The binder covered an exposed β-strand edge on a ketopantoate reductase family protein from Methylococcaceae, together with the hydrophobic and charged faces of the neighboring helices. All structures and outcomes described here were predicted by computation, and none was measured.

Target sequence: MLSAFPDRVLISGLAYICCNRVAPGHIKHLAYGKLTIGALTPDSAGLGQRLGDLFAAGGADCEISRDIVASRWQKCVWNAPFNPLSVLSGGLATQAILQSQEDFVRDIMQEVCRIASASDHPLPDDTVDLNIERTRHMPPYKTSMLLDFEHGRPMETEAILGNAVRAAQRLNVETPRLQALYALMRLRELQIRENRAPQ

Starting binder, a 76-residue minibinder: GMEVYFYEEDDNDILEMKFSDDFIMRLEFDKDGNIVATAYVDGKEYPVEMPLNIYFDDDDDDIVFLDFDFDIYPVN

The predicted pose of the binder on its target:
């Protein structure tokens, strides 16, 4: 669990939604929506099931995770290499990054898997291989961090890298590649802030 | 199916995700990019924390991408 969230979390979740704008003040879900949720206490399991039922009744894809913390680490396995590298490389798509730097990408993913295991939320042994194979078969893709960079929005460096690095430190897990990426992204954010200041 | 509304209220942008009649998540964005998030479940209001922010693809104003994590807390 991320350190910024109190022990009293009832439900944790992940949402991926793609929808069209149709008018000012009205956006309609047209393409895809997936919700993955999990209860964090036995007392909240009923709420978790109710949310899953309500989301499914809305016609979208919902998964109840038996270990939502592991599900969040799963998302981090992909996000940790591809988001920062797409920005730091000057905008390379995920397929180009993978083709050039697969071993480095795998090493970063393994660091995340080690954090997840140390936190008592181990990921399946084939997690890295599955993420690599899925990325090979994806169309060319800009990461969310690259889109934030391109649109001048704050990048989610803490959520994608910083929280993982801090979790690794608390758990005494060595994550030299994550630490380097985190430091480089913080320098990139500094560069962006200085370029926006009046000269 | 699921409906999403994006509108302005008191100079803040509001993203309202109606997953169903009884499950709504409402996000209020200020002009600095901070988010205040609330879930409405069966008429009850729950505070929400989002460690990852939502992004939009502005290259085509017709498309909205929402990719976020969230935590739902007890009613206070």
């Amino acid at each position: 669990m991320l350190s910024a969230f109190p022990d009293r979390v009832l439900i944790s979740g992940l949402a991926y939604i793609c929808c069209n704008r149709v008018a000012p003040g009205h956006i309609k879900h047209l393409a895809y929506g997936k919700l993955t949720i999990g209860a964090l206490t036995p007392d909240s399991a009923g709420l978790g099931q109710r949310l899953g039922d309500l989301f499914a009744a809305g016609g979208a894809d919902c998964e109840i995770s038996r270990d939502i913390v592991a599900s969040r680490w799963q998302k981090c396995v992909w996000n940790a290499p591809f988001n920062p590298l797409s920005v730091l490389s000057g905008g390379l798509a995920t397929q180009a990054i993978l083709q050039s730097q697969e071993d480095f990408v795998r090493d970063i993913m393994q660091e995340v898997c080690r954090i997840a295991s140390a936190s008592d939320h181990p990921l399946p042994d084939d997690t890295v291989d599955l993420n690599i194979e899925r990325t090979r078969h994806m169309p060319p893709y800009k990461t969310s961090m690259l889109l934030d960079f391109e649109h001048g929005r704050p990048m989610e460096t803490e959520a994608i890298l910083g929280n993982a690095v801090r979790a690794a430190q608390r758990l005494n897990v060595e994550t030299p590649r994550l630490q380097a990426l985190y430091a480089l992204m913080r320098l990139r954010e500094l560069q962006i802030r200085e370029n926006r200041a009046p000269q | 199916g699921m409906e999403v509304y994006f509108y302005e209220e008191d100079d803040n942008d509001i993203l309202e995700m109606k997953f169903s009649d009884d499950f709504i998540m409402r996000l209020e964005f200020d002009k600095d990019g901070n988010i205040v998030a609330t879930a409405y479940v069966d008429g009850k209001e729950y505070p929400v924390e989002m460690p990852l922010n939502i992004y939009f693809d502005d290259d085509d104003d017709d498309i909205v991408f929402l990719d976020f994590d969230f935590d739902i807390y007890p009613v206070n």

The binder's sixth strand, from Val64 to Ile72, paired backbone to backbone with the target between Leu10 and Cys19, while its first strand paired with target Gly25 and Ile27. Binder Phe19 and Phe23 leaned on a helix carrying target Phe55, and the fifth strand reached toward target Glu156. The starting sequence served as the initial running best.

Taken alone, the design with glutamate 49 to glutamine and phenylalanine 68 to isoleucine was predicted to bind less tightly than the running best. Position 49 made no lasting contact in either form. Ile68 kept the backbone hydrogen bond to target Ala15 but lost the ring's packing against it, a plausible source of the drop.

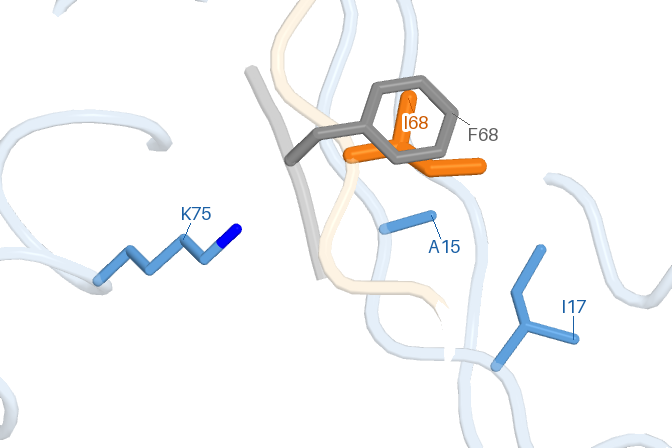
Phenylalanine 68 to isoleucine near target Ala15, Ile17 and Lys75, with the old side chain gray, the new one orange and target residues blue. The close-ups each come from a single predicted structure, whose polar contacts are dashed; a bond that most other predictions lack is treated as absent in the text.

Changing aspartate 69 to glutamate and tyrosine 73 to arginine seemed to do little to predicted affinity. Glu69 kept a salt bridge to target Arg72 but lost the one to Lys75. Arg73 gave up packing on target Arg8 and Val9 and brought like charges together. These apparent costs left the tie unexplained, and neither substitution was kept.

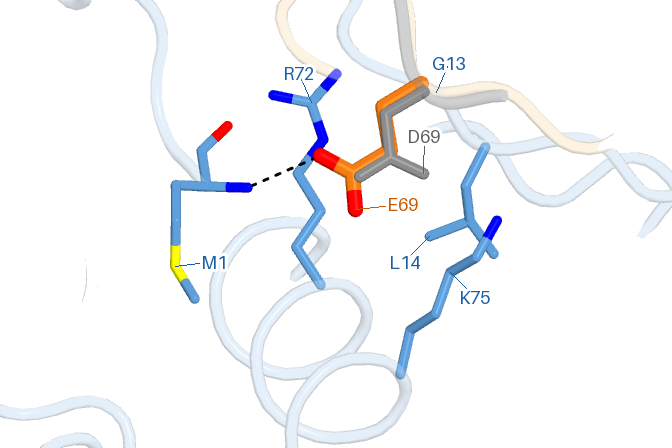
Aspartate 69 to glutamate near target Leu14, Arg72 and Lys75.

Incorporating tyrosine 5 to alanine and aspartate 62 to isoleucine sharply reduced predicted affinity. Tyr5 had rested on target His26, and Asp62, in a loop, had shared a backbone hydrogen bond with target Arg21. The variant could not be placed reliably, so neither removing the ring nor making the loop greasier could be singled out.

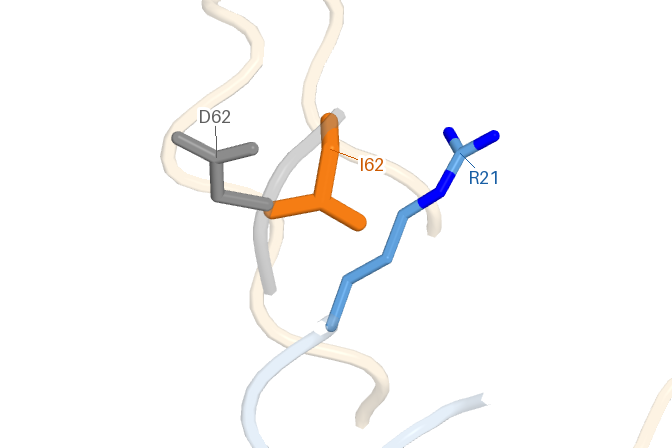
Aspartate 62 to isoleucine beside target Arg21.

Against the running best, the design with methionine 2 to arginine and leucine 66 to glutamate lost heavily on predicted affinity. Both original side chains had packed on target Ile17, and Met2 also on His29. No dependable binding arrangement emerged, but placing charges against a hydrophobic patch was a likely cause.

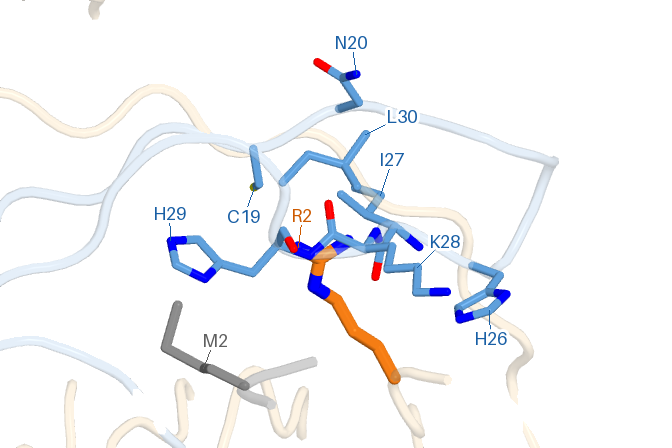
Methionine 2 to arginine, laid onto the earlier design's pose, near target Ile27, Lys28 and His29.

The binder bearing phenylalanine 68 to leucine and aspartate 71 to glutamate was expected to engage the target far less tightly than the running best. Phe68 had covered target Ala15, while Asp71 had hydrogen-bonded to target Ser12 and formed a salt bridge with Arg72. The variant's position was uncertain, though the loss suggested that shape or reach mattered even when chemical character was preserved.

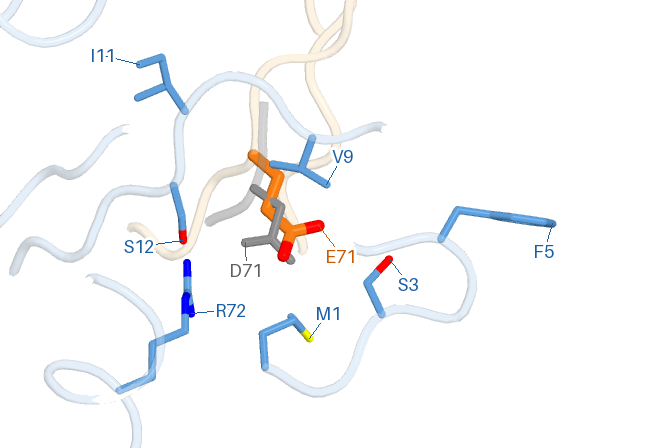
Aspartate 71 to glutamate near target Val9, Ser12 and Arg72.

The design with glutamate 3 to isoleucine and tyrosine 5 to glutamine was predicted to bind about as tightly as the running best, which stayed in place. Position 3 only grazed the target either way, and Gln5 merely brushed target Gly25 and His26. The tyrosine's packing on His26 thus appeared dispensable, at least in this pairing.

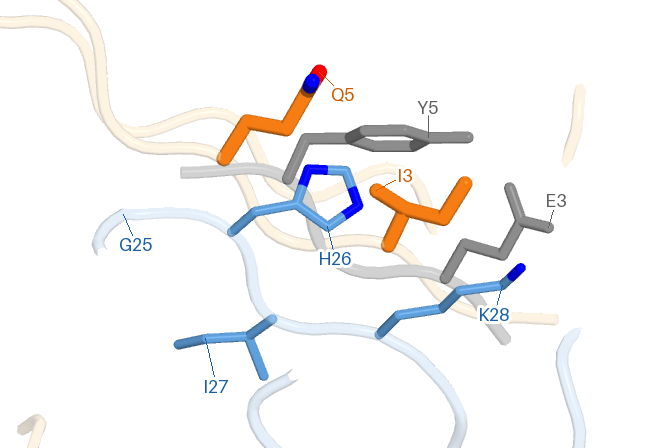
Glutamate 3 to isoleucine and tyrosine 5 to glutamine beside target Gly25 through Lys28.

Changing phenylalanine 56 to threonine and valine 64 to lysine seemed to hurt predicted binding. Phe56 had held target Arg153 through a backbone hydrogen bond, whereas Val64 had nestled against target Cys19, Arg21 and Ile27. The modelled placement was unreliable, but a lysine would plausibly suit that partly nonpolar, partly positive site poorly.

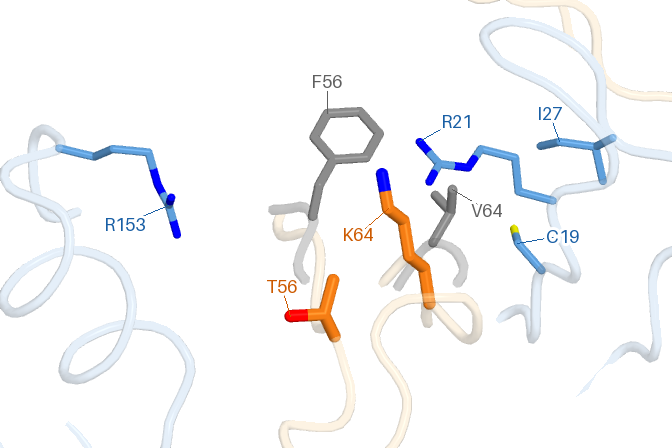
Valine 64 to lysine and phenylalanine 56 to threonine, with target Cys19, Arg21, Ile27 and Arg153.

Incorporating glutamate 49 to aspartate and proline 51 to leucine boosted predicted affinity. In the fifth strand, Pro51 had scarcely reached the target, but the leucine packed on target Glu156, while Asp49 only skimmed target Leu2. Binder Asn53 exchanged its hydrogen bond to Glu156 for packing on target Ser144. Leucine offers more nonpolar surface and suits a strand better than proline, though its share of the gain was not isolated. Both substitutions entered the running best.

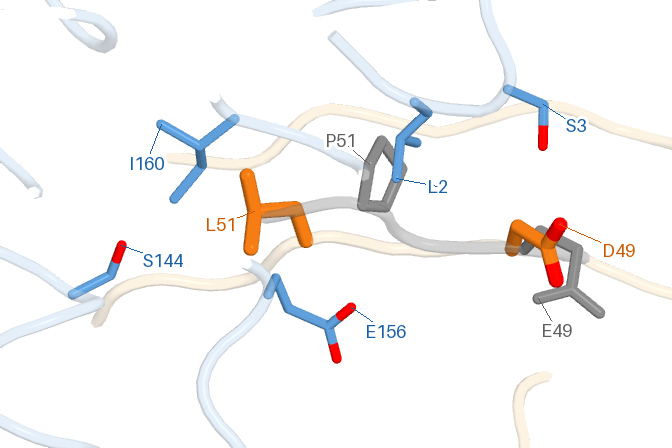
Proline 51 to leucine and glutamate 49 to aspartate near target Leu2, Ser144 and Glu156, with the old binder laid onto the new pose.

Against this new running best, the design with leucine 51 to aspartate and leucine 66 to isoleucine lost badly on predicted affinity. Ile66 retained its backbone pairing and packed on target Ile17 as well as Cys19. Asp51 abandoned the packing on target Glu156, making this short acid in an acidic neighborhood the likelier culprit.

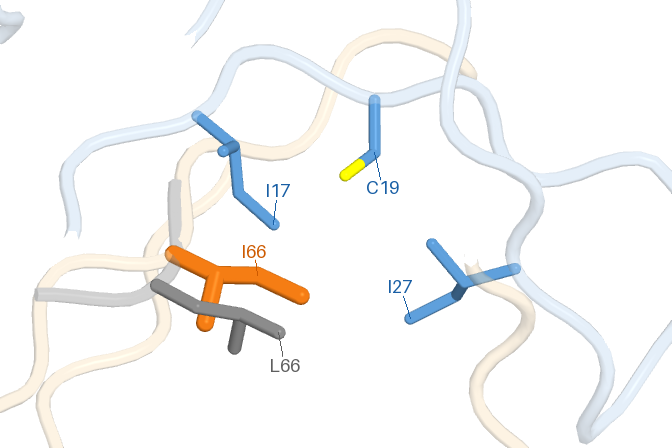
Leucine 66 to isoleucine near target Ile17, Cys19 and Ile27.

The binder bearing aspartate 42 to histidine and aspartate 49 to valine was modelled to engage the target less tightly than the running best. His42 traded the loop's salt bridge with target Arg50 for packing on target Leu54, and position 49 stayed marginal. The missing charge pair may have mattered, although binder Tyr46, Leu51 and Asn53 also lost packing.

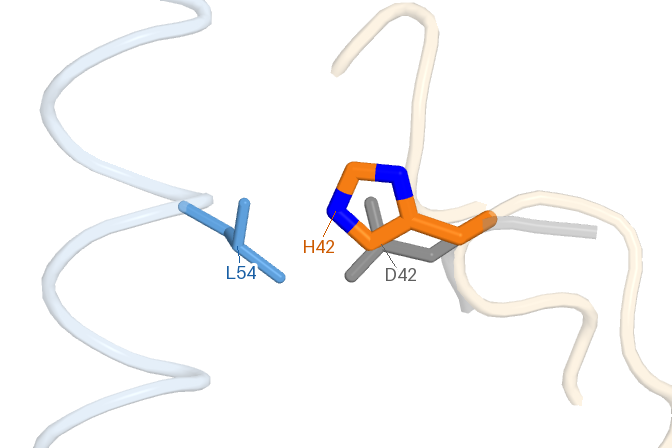
Aspartate 42 to histidine beside target Leu54, with the old binder laid onto the new pose.

The design with tyrosine 55 to phenylalanine and isoleucine 72 to threonine was predicted to bind much less tightly than the running best. The binder's ring shifted from target Tyr141 and Thr143 to Ser144. Thr72 preserved the backbone bonds to target Leu10 and Ile11 but no longer packed on Ile11, hinting that strand pairing needed hydrophobic support.

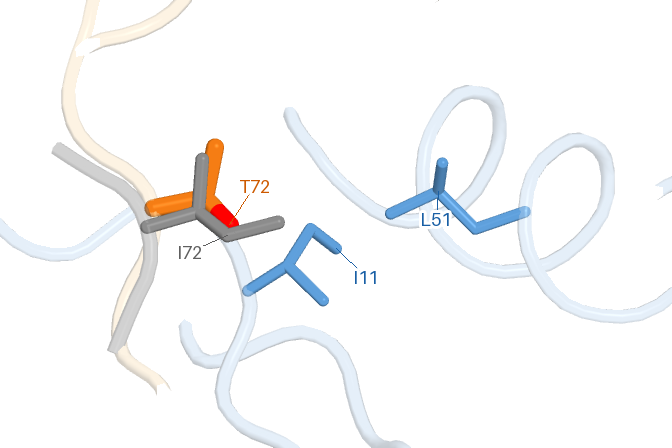
Isoleucine 72 to threonine near target Ile11 and Leu51.

Changing leucine 51 to tyrosine and aspartate 69 to methionine seemed to leave predicted affinity about level. Tyr51 spread across target Glu156, Ala159 and Ile160, while Met69 packed on target Arg72 and Lys75 but gave up the salt bridge to Lys75. A gain may have offset a loss, or both may have been neutral. Neither was carried forward.

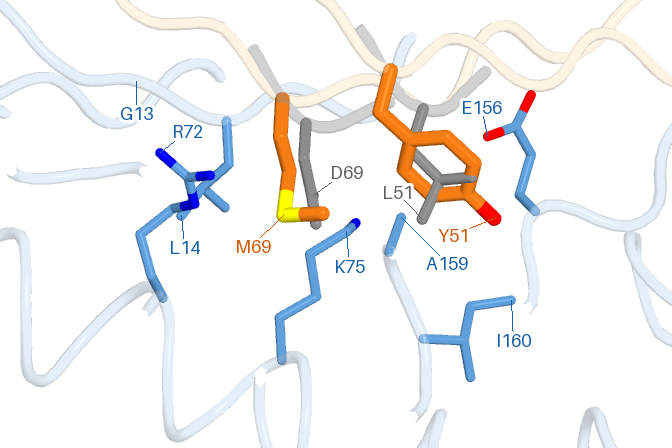
Aspartate 69 to methionine and leucine 51 to tyrosine, with target Arg72, Lys75, Glu156, Ala159 and Ile160.

Incorporating leucine 51 to lysine and asparagine 53 to threonine reduced predicted affinity. Lys51 formed salt bridges with target Asp148 and Glu156, and Thr53 packed on target Ser144 as asparagine had. The contacts did not explain the decline, though a salt bridge does not always repay the cost of stripping water from its charges.

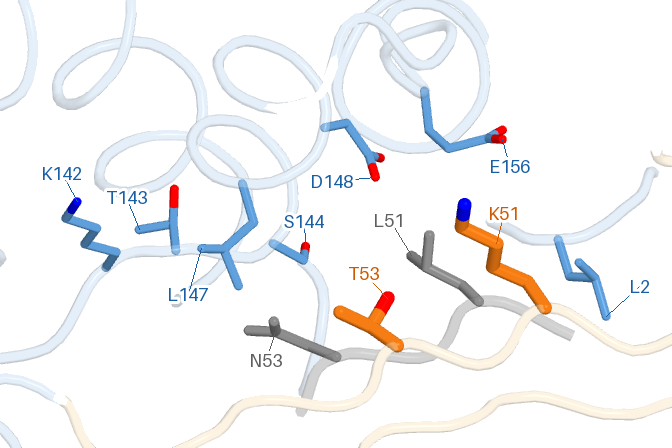
Leucine 51 to lysine and asparagine 53 to threonine near target Ser144, Asp148 and Glu156.

Against the running best, the design with phenylalanine 23 to leucine and asparagine 53 to lysine won on predicted affinity. Leu23, in the third strand, covered the same target Leu51, Leu54 and Phe55 as the ring had, and nearby binder Ser20 gained packing on target Ala57. Lys53 left target Ser144 to form a salt bridge with Asp148 and lie against Glu156. This lysine reached the acidic patch without sacrificing the binder's Leu51, which may explain the gain, although Leu23 could also have contributed. Both substitutions joined the running best.

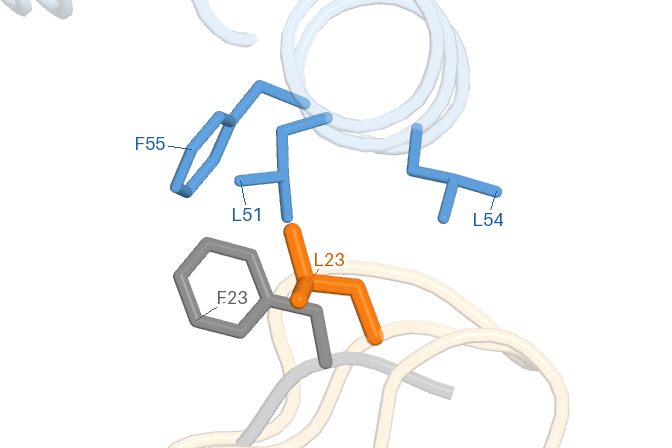
Phenylalanine 23 to leucine against target Leu51, Leu54 and Phe55.

The binder bearing leucine 51 to aspartate and aspartate 71 to tyrosine was expected to engage the target less tightly than that running best. The leucine had now been resting on target Leu2 and Ala159, whereas Asp51 put its negative charge near target Glu156. Tyr71 added packing on target Phe5 and hydrogen-bonded to Arg72, but forfeited the Arg72 salt bridge and the hydrogen bond to Ser12. Either substitution could have been costly.

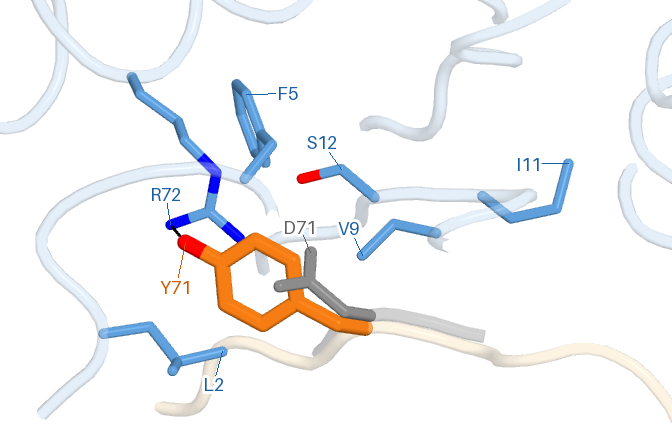
Aspartate 71 to tyrosine near target Phe5, Val9, Ser12 and Arg72.

The design with isoleucine 54 to tryptophan and phenylalanine 70 to leucine was predicted to bind less tightly than the running best. Position 54 went from brushing target Arg153 to making no consistent contact. Leu70 kept its backbone bonds but no longer reached target Ile37 and Phe55, so it probably underfilled the space the ring had occupied.

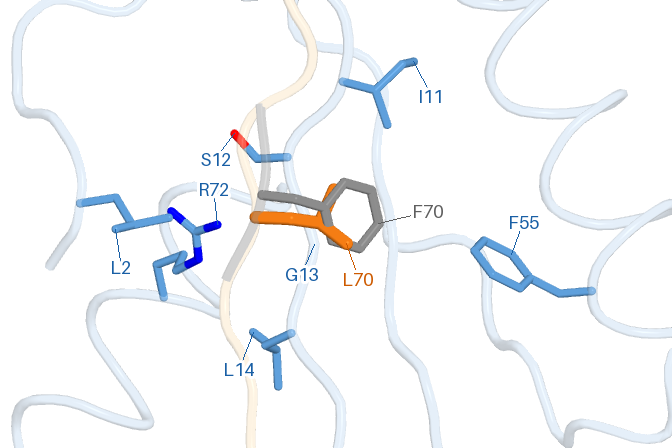
Phenylalanine 70 to leucine near target Gly13, Phe55 and Arg72.

Changing leucine 51 to lysine and phenylalanine 68 to methionine seemed to hurt predicted binding. Lys51 lost the packing on target Leu2 and only grazed Ala159, while Met68 held target Ala15 but released Ile17. Both thinned the hydrophobic contact, a likely reason for the decline.

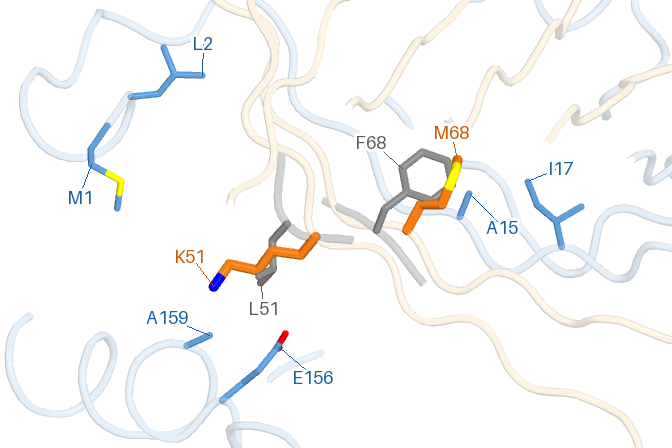
Phenylalanine 68 to methionine and leucine 51 to lysine, with target Leu2, Ala15, Ile17 and Ala159.

The best design overall combined phenylalanine 23 to leucine, glutamate 49 to aspartate, proline 51 to leucine and asparagine 53 to lysine. It was predicted to bind far better than the starting binder, with a confidently modelled interface.

Final sequence: GMEVYFYEEDDNDILEMKFSDDLIMRLEFDKDGNIVATAYVDGKEYPVDMLLKIYFDDDDDDIVFLDFDFDIYPVN

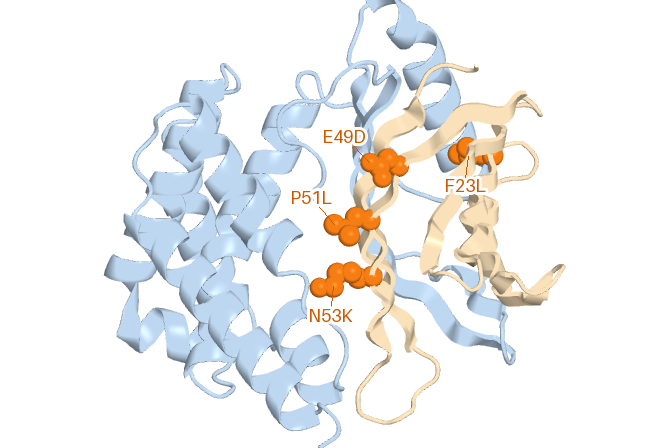
The whole final complex, with the target pale blue, the binder pale orange and side chains that differ from the start as orange spheres.

Because substitutions came in pairs, preferences at single positions remained inferences. The predictions favored an intact sixth strand along the target's edge, supported by hydrophobic side chains: binder Val64 and Leu66 over target Cys19, phenylalanines at 68 and 70 reaching target Ile17 and Phe55, and Ile72 on target Ile11. They also favored aspartates at binder positions 42 and 71, facing target Arg50 and Arg72. Toward the helices, the favored combination was leucine at binder position 23 on the hydrophobic face, a sizable uncharged residue at 51, and lysine at 53 to meet target Asp148. Binder positions 3, 5, 69 and 73 tolerated some change. The features to avoid, by these predictions, were either charge at binder position 51, charges at 2, 64 or 66, a polar residue at 72, and nonaromatic replacements for the rings at 68 and 70.